# Designing a minibinder for PhnB, round by round

The target is the PhnB protein from Euzebya.

Target sequence: MKYMLLLAGGTDQTEAEAAEEMPAWFAYDQAVKDAGVFVAGDALFPVETAKTVAVATGTVTDGPFAETKEVIGGYYVLDVEDEAAAIDWAKKLPPSTTAEVRQVMVFDEG

Starting binder: SKLLELYLKPFEDYLDELLENMKTEKDFTESMKLAMHSFLMIFQKQSKDPKELKKAIKEAKKLEKKYKKLFRKKKKKQ

Computed backbone of the complex, before any changes:
């Protein structure tokens, strides 16, 4: 089953604290790759570059959805046995992170 | 910049570790690309200057090319 991890947080870290956390991110990257569960993951450009498009009207506004409480900085997609496994993988993320875990709809789980 | 230098150090240290430990070019390249995305995700959260982010992307790509060459050179000596 594929799960998306939407990565938020890290907004209350100092520059030094964020740098000290980098090895934990690299270790996480290696762990998901070594376990064979990694499907995809990318960093996003800063939230200040986001645009919101109201398709019905064609309106374009700067920034993310007005109701968004969390700033998403990146994501993973993991292929795991079930939701409990996806949550266990999310718990291994560096502690500055808040991750939303949501199942990806696929037609063929293999 | 000071911020870029601060974050490049642990990234380069990790690339050196991959160079020592990875056995195939495929695994090395995949691990390096994933680490580059993690580095840039952390950088973009701290930097508010678009010019600094473009510079960080350029430096990360430069390191990727450098380390690919170093890996191939190491494989030829083995």
């Amino acid at each position: 089953m594929k799960y998306m991890l939407l990565l938020a947080g890290g907004t209350d870290q100092t520059e030094a604290e964020a740098a000290e956390e980098m090895p934990a991110w690299f270790a996480y990257d290696q762990a998901v790759k070594d376990a064979g569960v990694f499907v995809a993951g990318d960093a996003l450009f800063p939230v200040e570059t986001a645009k919101t498009v109201a398709v019905a009207t064609g309106t374009v506004t700067d920034g993310p959805f007005a109701e968004t409480k969390e700033v998403i900085g990146g994501y993973y997609v993991l292929d795991v046995e079930d939701e409990a496994a996806a949550i266990d993988w999310a718990k291994k993320l560096p502690p500055s992170t808040t991750a939303e875990v949501r199942q990806v709809m696929v037609f063929d789980e293999g | 910049s000071k911020l870029l230098e601060l974050y490049l150090k642990p990234f380069e240290d990790y690339l050196d570790e991959l160079l020592e430990n990875m056995k195939t070019e495929k695994d090395f390249t995949e691990s390096m690309k994933l680490a580059m995305h993690s580095f840039l995700m952390i950088f973009q959260k701290q930097s508010k200057d678009p010019k600094e982010l473009k510079k960080a992307i350029k430096e990360a790509k430069k390191l990727e090319k450098k380390y690919k060459k170093l890996f191939r050179k190491k494989k030829k000596k083995q």

All structures and binding effects described here are predicted by computer, and none has been measured in a lab.

## Round 1: F11M/K48N

The double mutation F11M/K48N gives a predicted loss against the starting design. In the binder's first helix, Met11 still touches target Phe26, as Phe11 did, but without an aromatic ring. In the loop after the second helix, Asn48 stays against target Glu48 but cannot replace the salt bridge made by Lys48. Losing the ring, the charge or both could be responsible. The starting design remains the current lead.

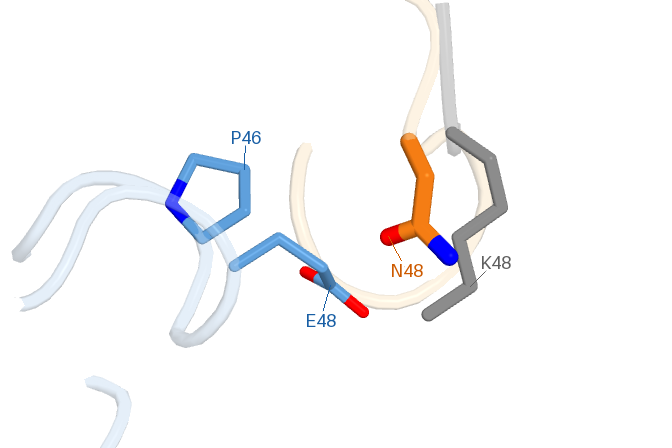
K48N beside target Pro46 and Glu48, with the old side chain in gray, the new one in orange and target residues in blue. Dashes in these pictures mark polar contacts in a single prediction; the text counts only contacts that most of the models share.

## Round 2: L34R/M41T

L34R/M41T brings a large predicted loss and is dropped. Both positions lie in the binder's second helix, where Leu34 rests against target Asp29 and Phe38, and Met41 reaches target Leu7, Trp25, Ala43 and Gly73. The mutant cannot be placed reliably on the target, so its contacts are unknown. Replacing greasy side chains with a charged one and a short polar one plausibly removes important hydrophobic packing.

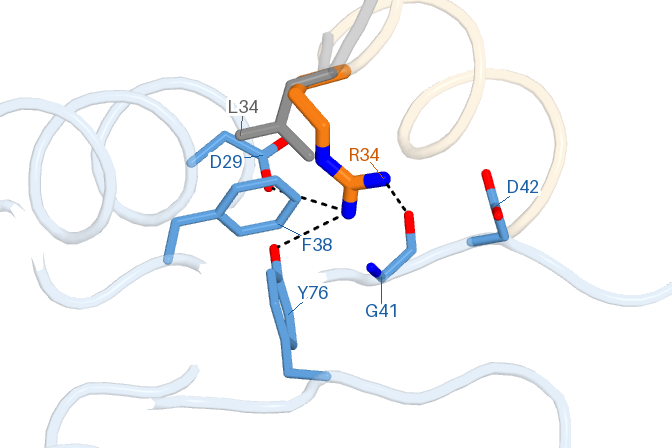
L34R, shown with target Asp29, Phe38, Gly41, Asp42 and Tyr76.

## Round 3: M41F/K45R

With M41F/K45R, the result is a predicted gain. Binder Phe41 keeps methionine's contacts with target Leu7, Trp25 and Gly73, and trades Ala43 for Gly74. One helical turn along, binder Lys45 had a hydrogen bond to the backbone of target Gly9. Arg45 keeps it, adds hydrogen bonds to the target's Ala8 backbone, Ser96 and Thr97, touches Gly10 and forms a salt bridge with Glu21.

Arginine's broad, charged tip seems well suited to this polar site, although its contribution cannot be separated from phenylalanine's. Both mutations enter the current lead.

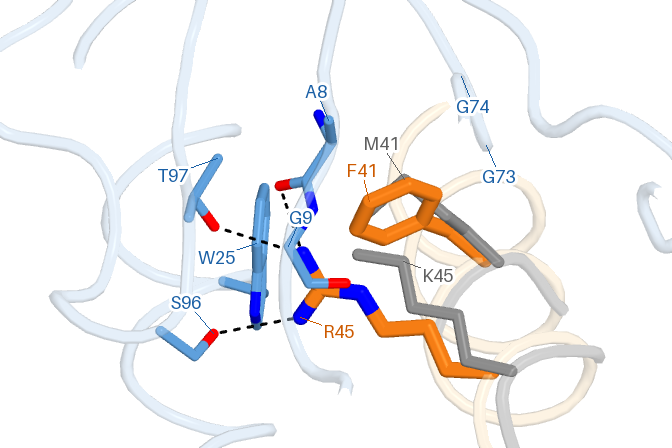
M41F/K45R among target Ala8, Gly9, Trp25, Gly73, Gly74, Ser96 and Thr97.

## Round 4: R45H/K48R

R45H/K48R produces a large predicted loss, leaving the current lead unchanged. Binder His45 holds on to target Gly9 and Gly10 but gives up arginine's links to Ala8, Glu21, Ser96 and Thr97. Binder Arg48 preserves the salt bridge to target Glu48, while the one between binder Asp27 and target Lys33 disappears. The shorter, mostly neutral histidine is the likelier cause.

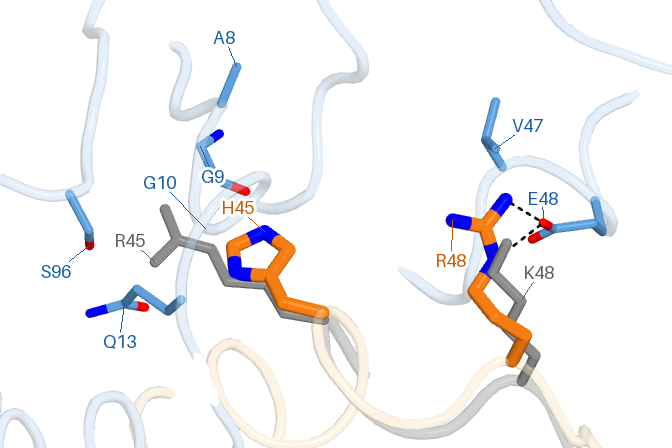
R45H/K48R near target Ala8, Gly9, Gly10, Glu48 and Ser96.

## Round 5: L34M/I53 substitution, L34M/L53I

Next comes L34M/L53I, a predicted gain. Binder Met34 retains leucine's contacts with target Asp29 and Phe38 and also reaches Lys33, perhaps because its unbranched chain extends further. In the third helix, Ile53 covers target Phe45 and Pro46 just as Leu53 did. The visible change is at position 34, but either mutation may contribute, and both are carried forward.

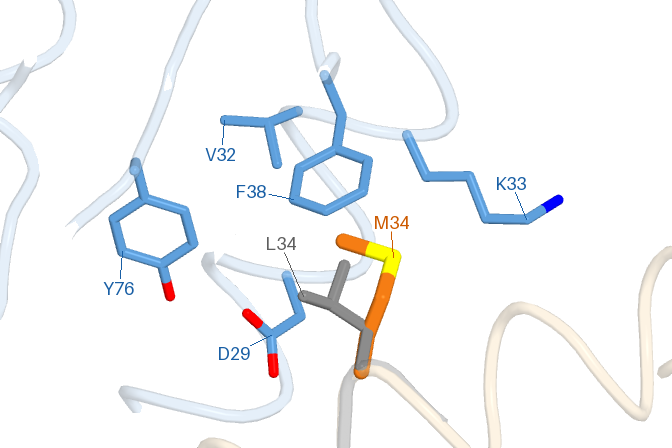
L34M alongside target Asp29, Val32, Lys33 and Phe38.

## Round 6: Q44V/I53Q

Combining Q44V/I53Q leads to a predicted loss, so neither is kept. Binder Val44 touches target Pro46, as glutamine did. Binder Gln53 also keeps Pro46 but loses target Phe45, suggesting that a polar amide suits this aromatic surface less well than isoleucine. Elsewhere, binder Gln46 and Lys48 lose their packing against target Glu15 and Glu48, respectively.

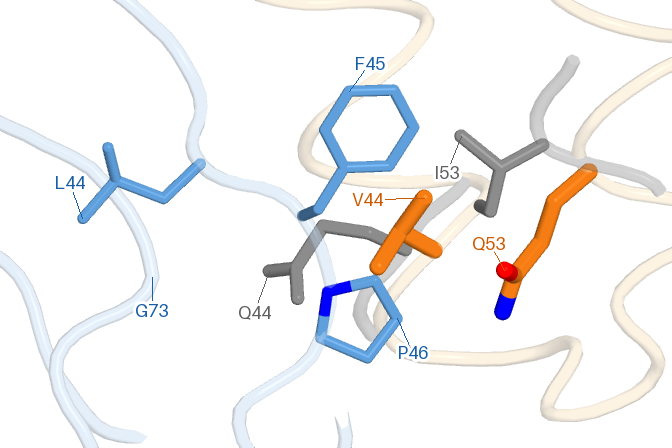
Q44V/I53Q with target Leu44, Phe45, Pro46 and Gly73.

## Round 7: M34G

On its own, M34G yields a predicted loss. With no side chain, binder Gly34 only grazes target Asp29 and Lys33 and no longer meets Phe38. The binder also loses Tyr14's hydrogen bond to target Gln30 and Asp27's salt bridge to target Lys33. Glycine probably leaves a gap, and it may loosen the helix too. Met34 stays.

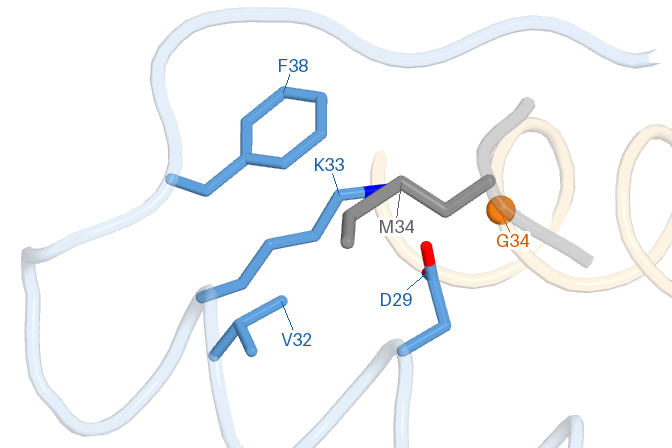
M34G opposite target Asp29, Val32, Lys33 and Phe38.

## Round 8: A35F/F41H

For A35F/F41H, the predicted loss is large, and the pair is discarded. Binder Phe35 contacts target Phe26, as the much smaller alanine did. Binder His41 keeps target Trp25 but exchanges Leu7, Gly73 and Gly74 for Ala43 and Tyr76. The binder's first helix also sheds some contacts with target Glu15 and Ala19. Extra bulk at position 35 may shift how the binder sits, though this round cannot separate that from the more polar ring at 41.

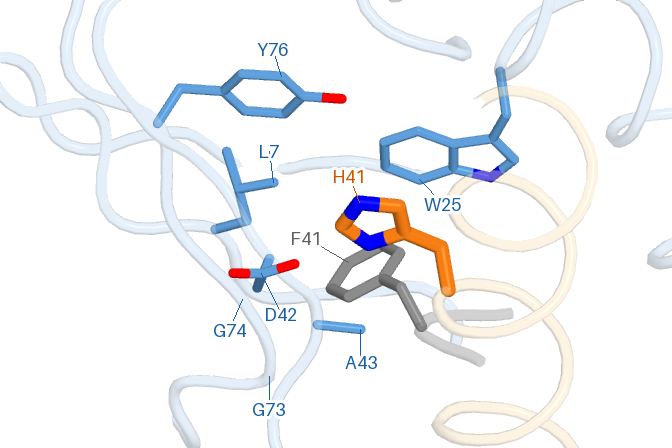
F41H amid target Leu7, Trp25, Ala43, Gly73, Gly74 and Tyr76.

## Round 9: L18M/M34L

L18M/M34L comes out as a predicted loss. Binder Leu18, in the first helix, only brushes target Gln30, and Met18 finds no lasting partner on the target. Binder Leu34 here touches the same target residues as Met34: Asp29, Lys33 and Phe38. The contacts do not explain the result, and the current lead stands.

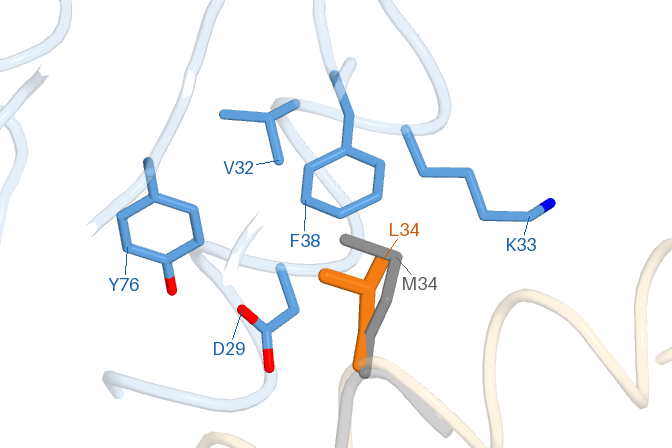
M34L next to target Asp29, Val32, Lys33 and Phe38.

## Round 10: E30W

The single mutation E30W results in a predicted loss. In the second helix, binder Glu30 lies against target Lys33 and forms a salt bridge with it. Trp30 spreads across target Asp29, Lys33 and Phe38 but cannot pair charges. Binder Met34 also loses target Lys33, and binder Tyr14 loses its hydrogen bond to target Gln30. The broader contact apparently fails to make up for these interactions, so Glu30 is retained.

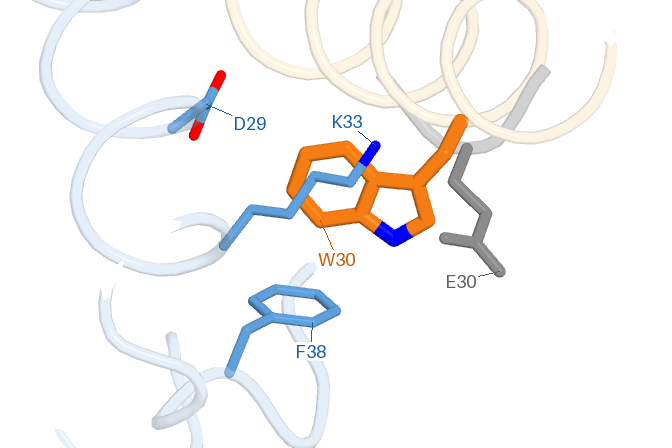
E30W by target Asp29, Lys33 and Phe38.

## Round 11: Y7L

Y7L delivers a predicted gain and joins the current lead. In the binder's first helix, Tyr7 touched target Glu15, Ala18, Ala19 and Met22 and made a hydrogen bond to the Glu15 backbone. Leucine lets go of Glu15 but keeps the hydrophobic contacts, and binder Gln46 now bonds to that backbone instead. A compact aliphatic side chain may fit this alanine-rich surface better, with glutamine covering the polar role.

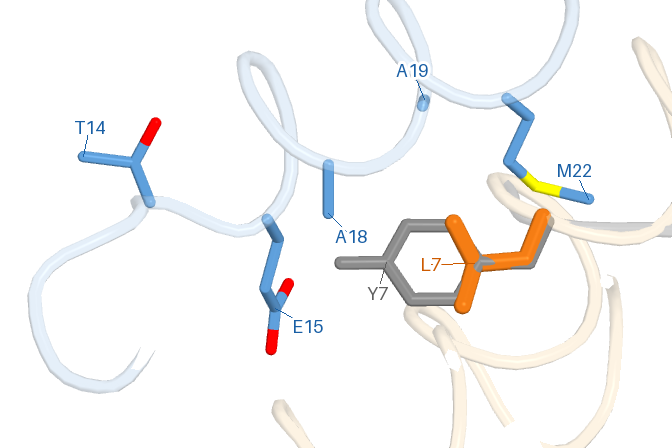
Y7L facing target Glu15, Ala18, Ala19 and Met22.

## Round 12: Q44A

After Q44A, predicted binding is essentially unchanged. Binder Ala44, toward the end of the second helix, touches target Pro46 just as glutamine does, which suggests that the amide adds little here. The current lead keeps Gln44.

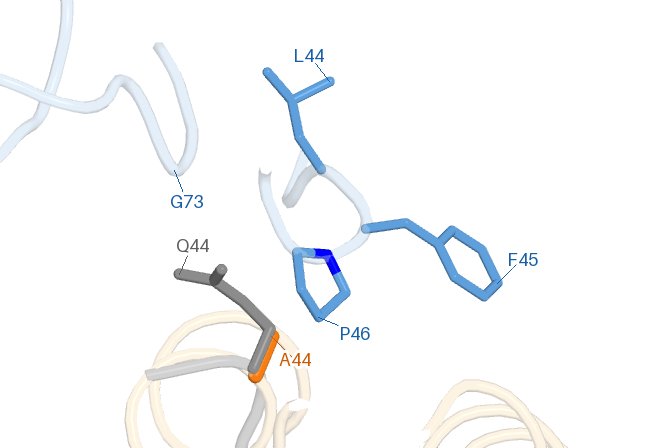
Q44A near target Leu44, Phe45, Pro46 and Gly73.

## Round 13: I42F

I42F causes a large predicted loss. Binder Ile42, in the second helix, nestles among target Ala18, Met22 and Trp25. Phe42 keeps these partners and adds Glu21, while binder Ser38 gains packing and a hydrogen bond with target Trp25. The contacts alone do not account for the loss. One possibility is that the rigid ring crowds a space that isoleucine already fills. Ile42 stays.

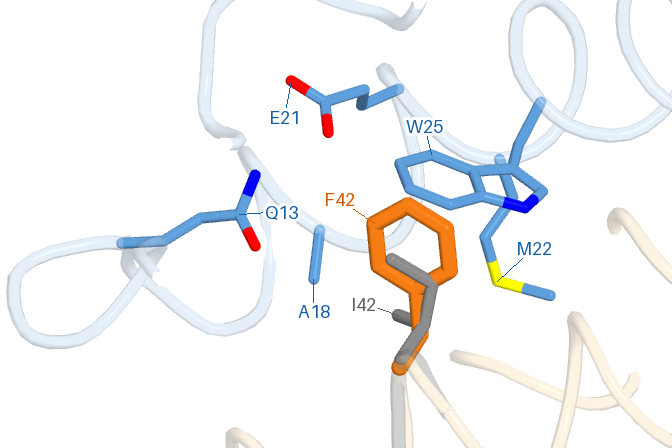
I42F among target Ala18, Glu21, Met22 and Trp25.

## Round 14: Y14R/R45Y

The outcome for Y14R/R45Y is a predicted loss, and both are set aside. Binder Arg14 reproduces tyrosine's contact with target Phe26 and its hydrogen bond to Gln30. Binder Tyr45 bonds to the backbone of target Gly9, Val71 and Gly73, but lacks arginine's links to Ala8, Glu21, Ser96 and Thr97. As with histidine, losing that network is a plausible cause, though again a second mutation is involved.

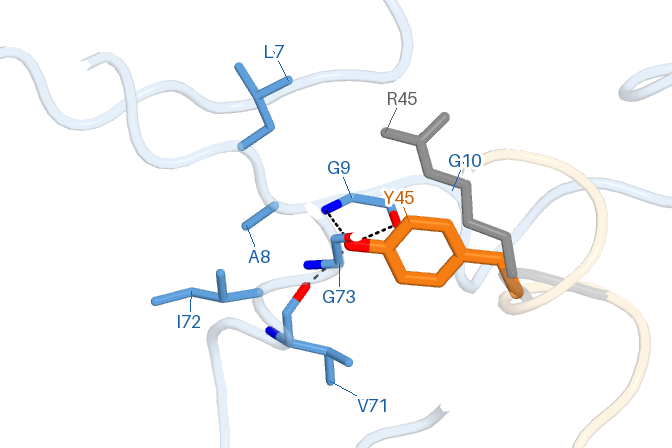
R45Y with target Ala8, Gly9, Gly10, Val71 and Gly73.

## Round 15: L7M/L18Y

L7M/L18Y registers a large predicted loss and is not adopted. Binder Met7 touches target Met22 but loses leucine's hold on Ala18 and Ala19. Binder Tyr18 merely skims target Phe26 and Gln30, while neighboring Tyr14 picks up target Pro23 and loses its hydrogen bond to Gln30. Poorer coverage of the alanines and a disturbed first helix could both play a part.

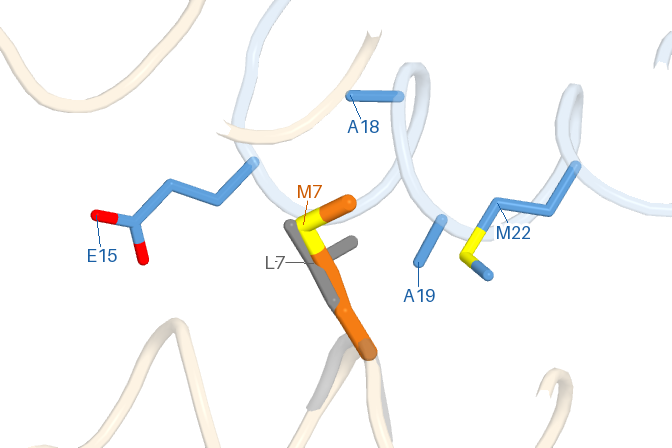
L7M beside target Glu15, Ala18, Ala19 and Met22.

## Round 16: M22Q/F41H

M22Q/F41H leaves predicted binding about level, so the current lead is unchanged. In the loop after the binder's first helix, Gln22 makes a hydrogen bond to target Gln30, which methionine hardly reached. Binder His41 keeps target Leu7, Trp25 and Gly73 but loses Gly74. Binder Arg45 loses its bond to target Ala8, and binder Lys48 its salt bridge to target Glu48.

The new hydrogen bond may offset a cost, or both mutations may be nearly neutral. Either way, histidine can be accommodated at 41, which points suspicion toward A35F in round 8.

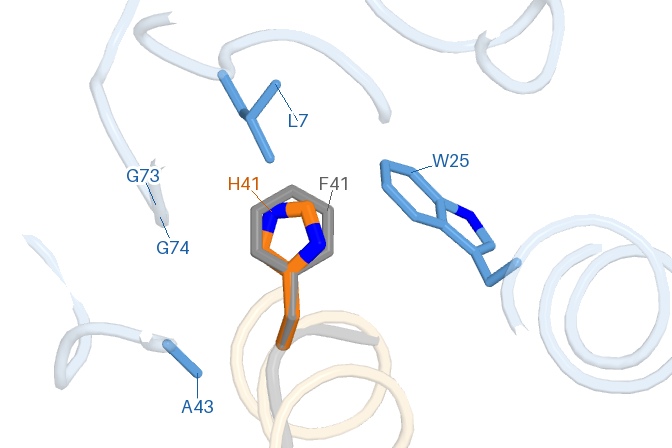
F41H alongside target Leu7, Trp25, Ala43, Gly73 and Gly74.

## The final design

The best design is the one from round 11. It carries Y7L/L34M/M41F/K45R/L53I and shows a large predicted gain over the start.

Final binder: SKLLELLLKPFEDYLDELLENMKTEKDFTESMKMAMHSFLFIFQRQSKDPKEIKKAIKEAKKLEKKYKKLFRKKKKKQ

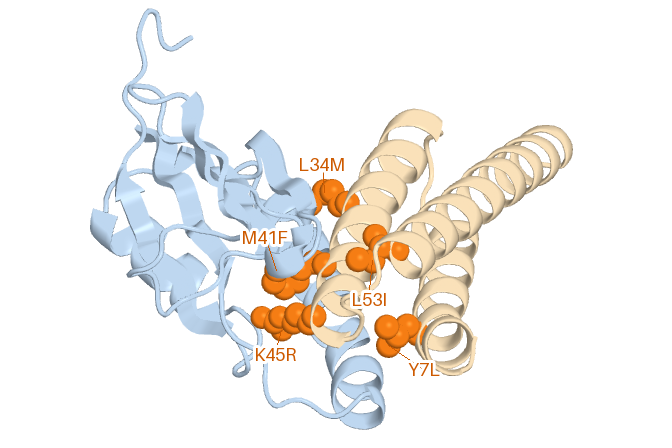
The whole final complex, with the target in pale blue, the binder in pale orange and the side chains that differ from the start as orange spheres.

## What PhnB wants from a binder

The predictions favor a hydrophobic center on the binder's second helix, with Phe41 against target Leu7 and Trp25, Ile42 among target Ala18, Met22 and Trp25, and Met34 reaching target Phe38. On the flanking helices, they favor leucine at binder position 7 for target Ala18 and Ala19, and a nonpolar residue such as Ile53 for target Phe45. The best design also keeps binder Phe11 and Tyr14 against target Phe26.

Around that center, the predictions favor matched polar groups: binder Arg45 for target Glu21 and the nearby loops, binder Glu30 for target Lys33, and possibly a positive charge at binder position 48 for target Glu48. Position 44 accepts alanine as readily as glutamine.

The clearest things to avoid in the binder are phenylalanine at 42, glycine at 34 and tryptophan at 30. Paired mutations also caution, less firmly, against bulk at 35, histidine or tyrosine at 45, glutamine at 53, and Arg34 together with Thr41. In these predictions, a side chain's shape and charge appear to matter more than how much of the target it touches.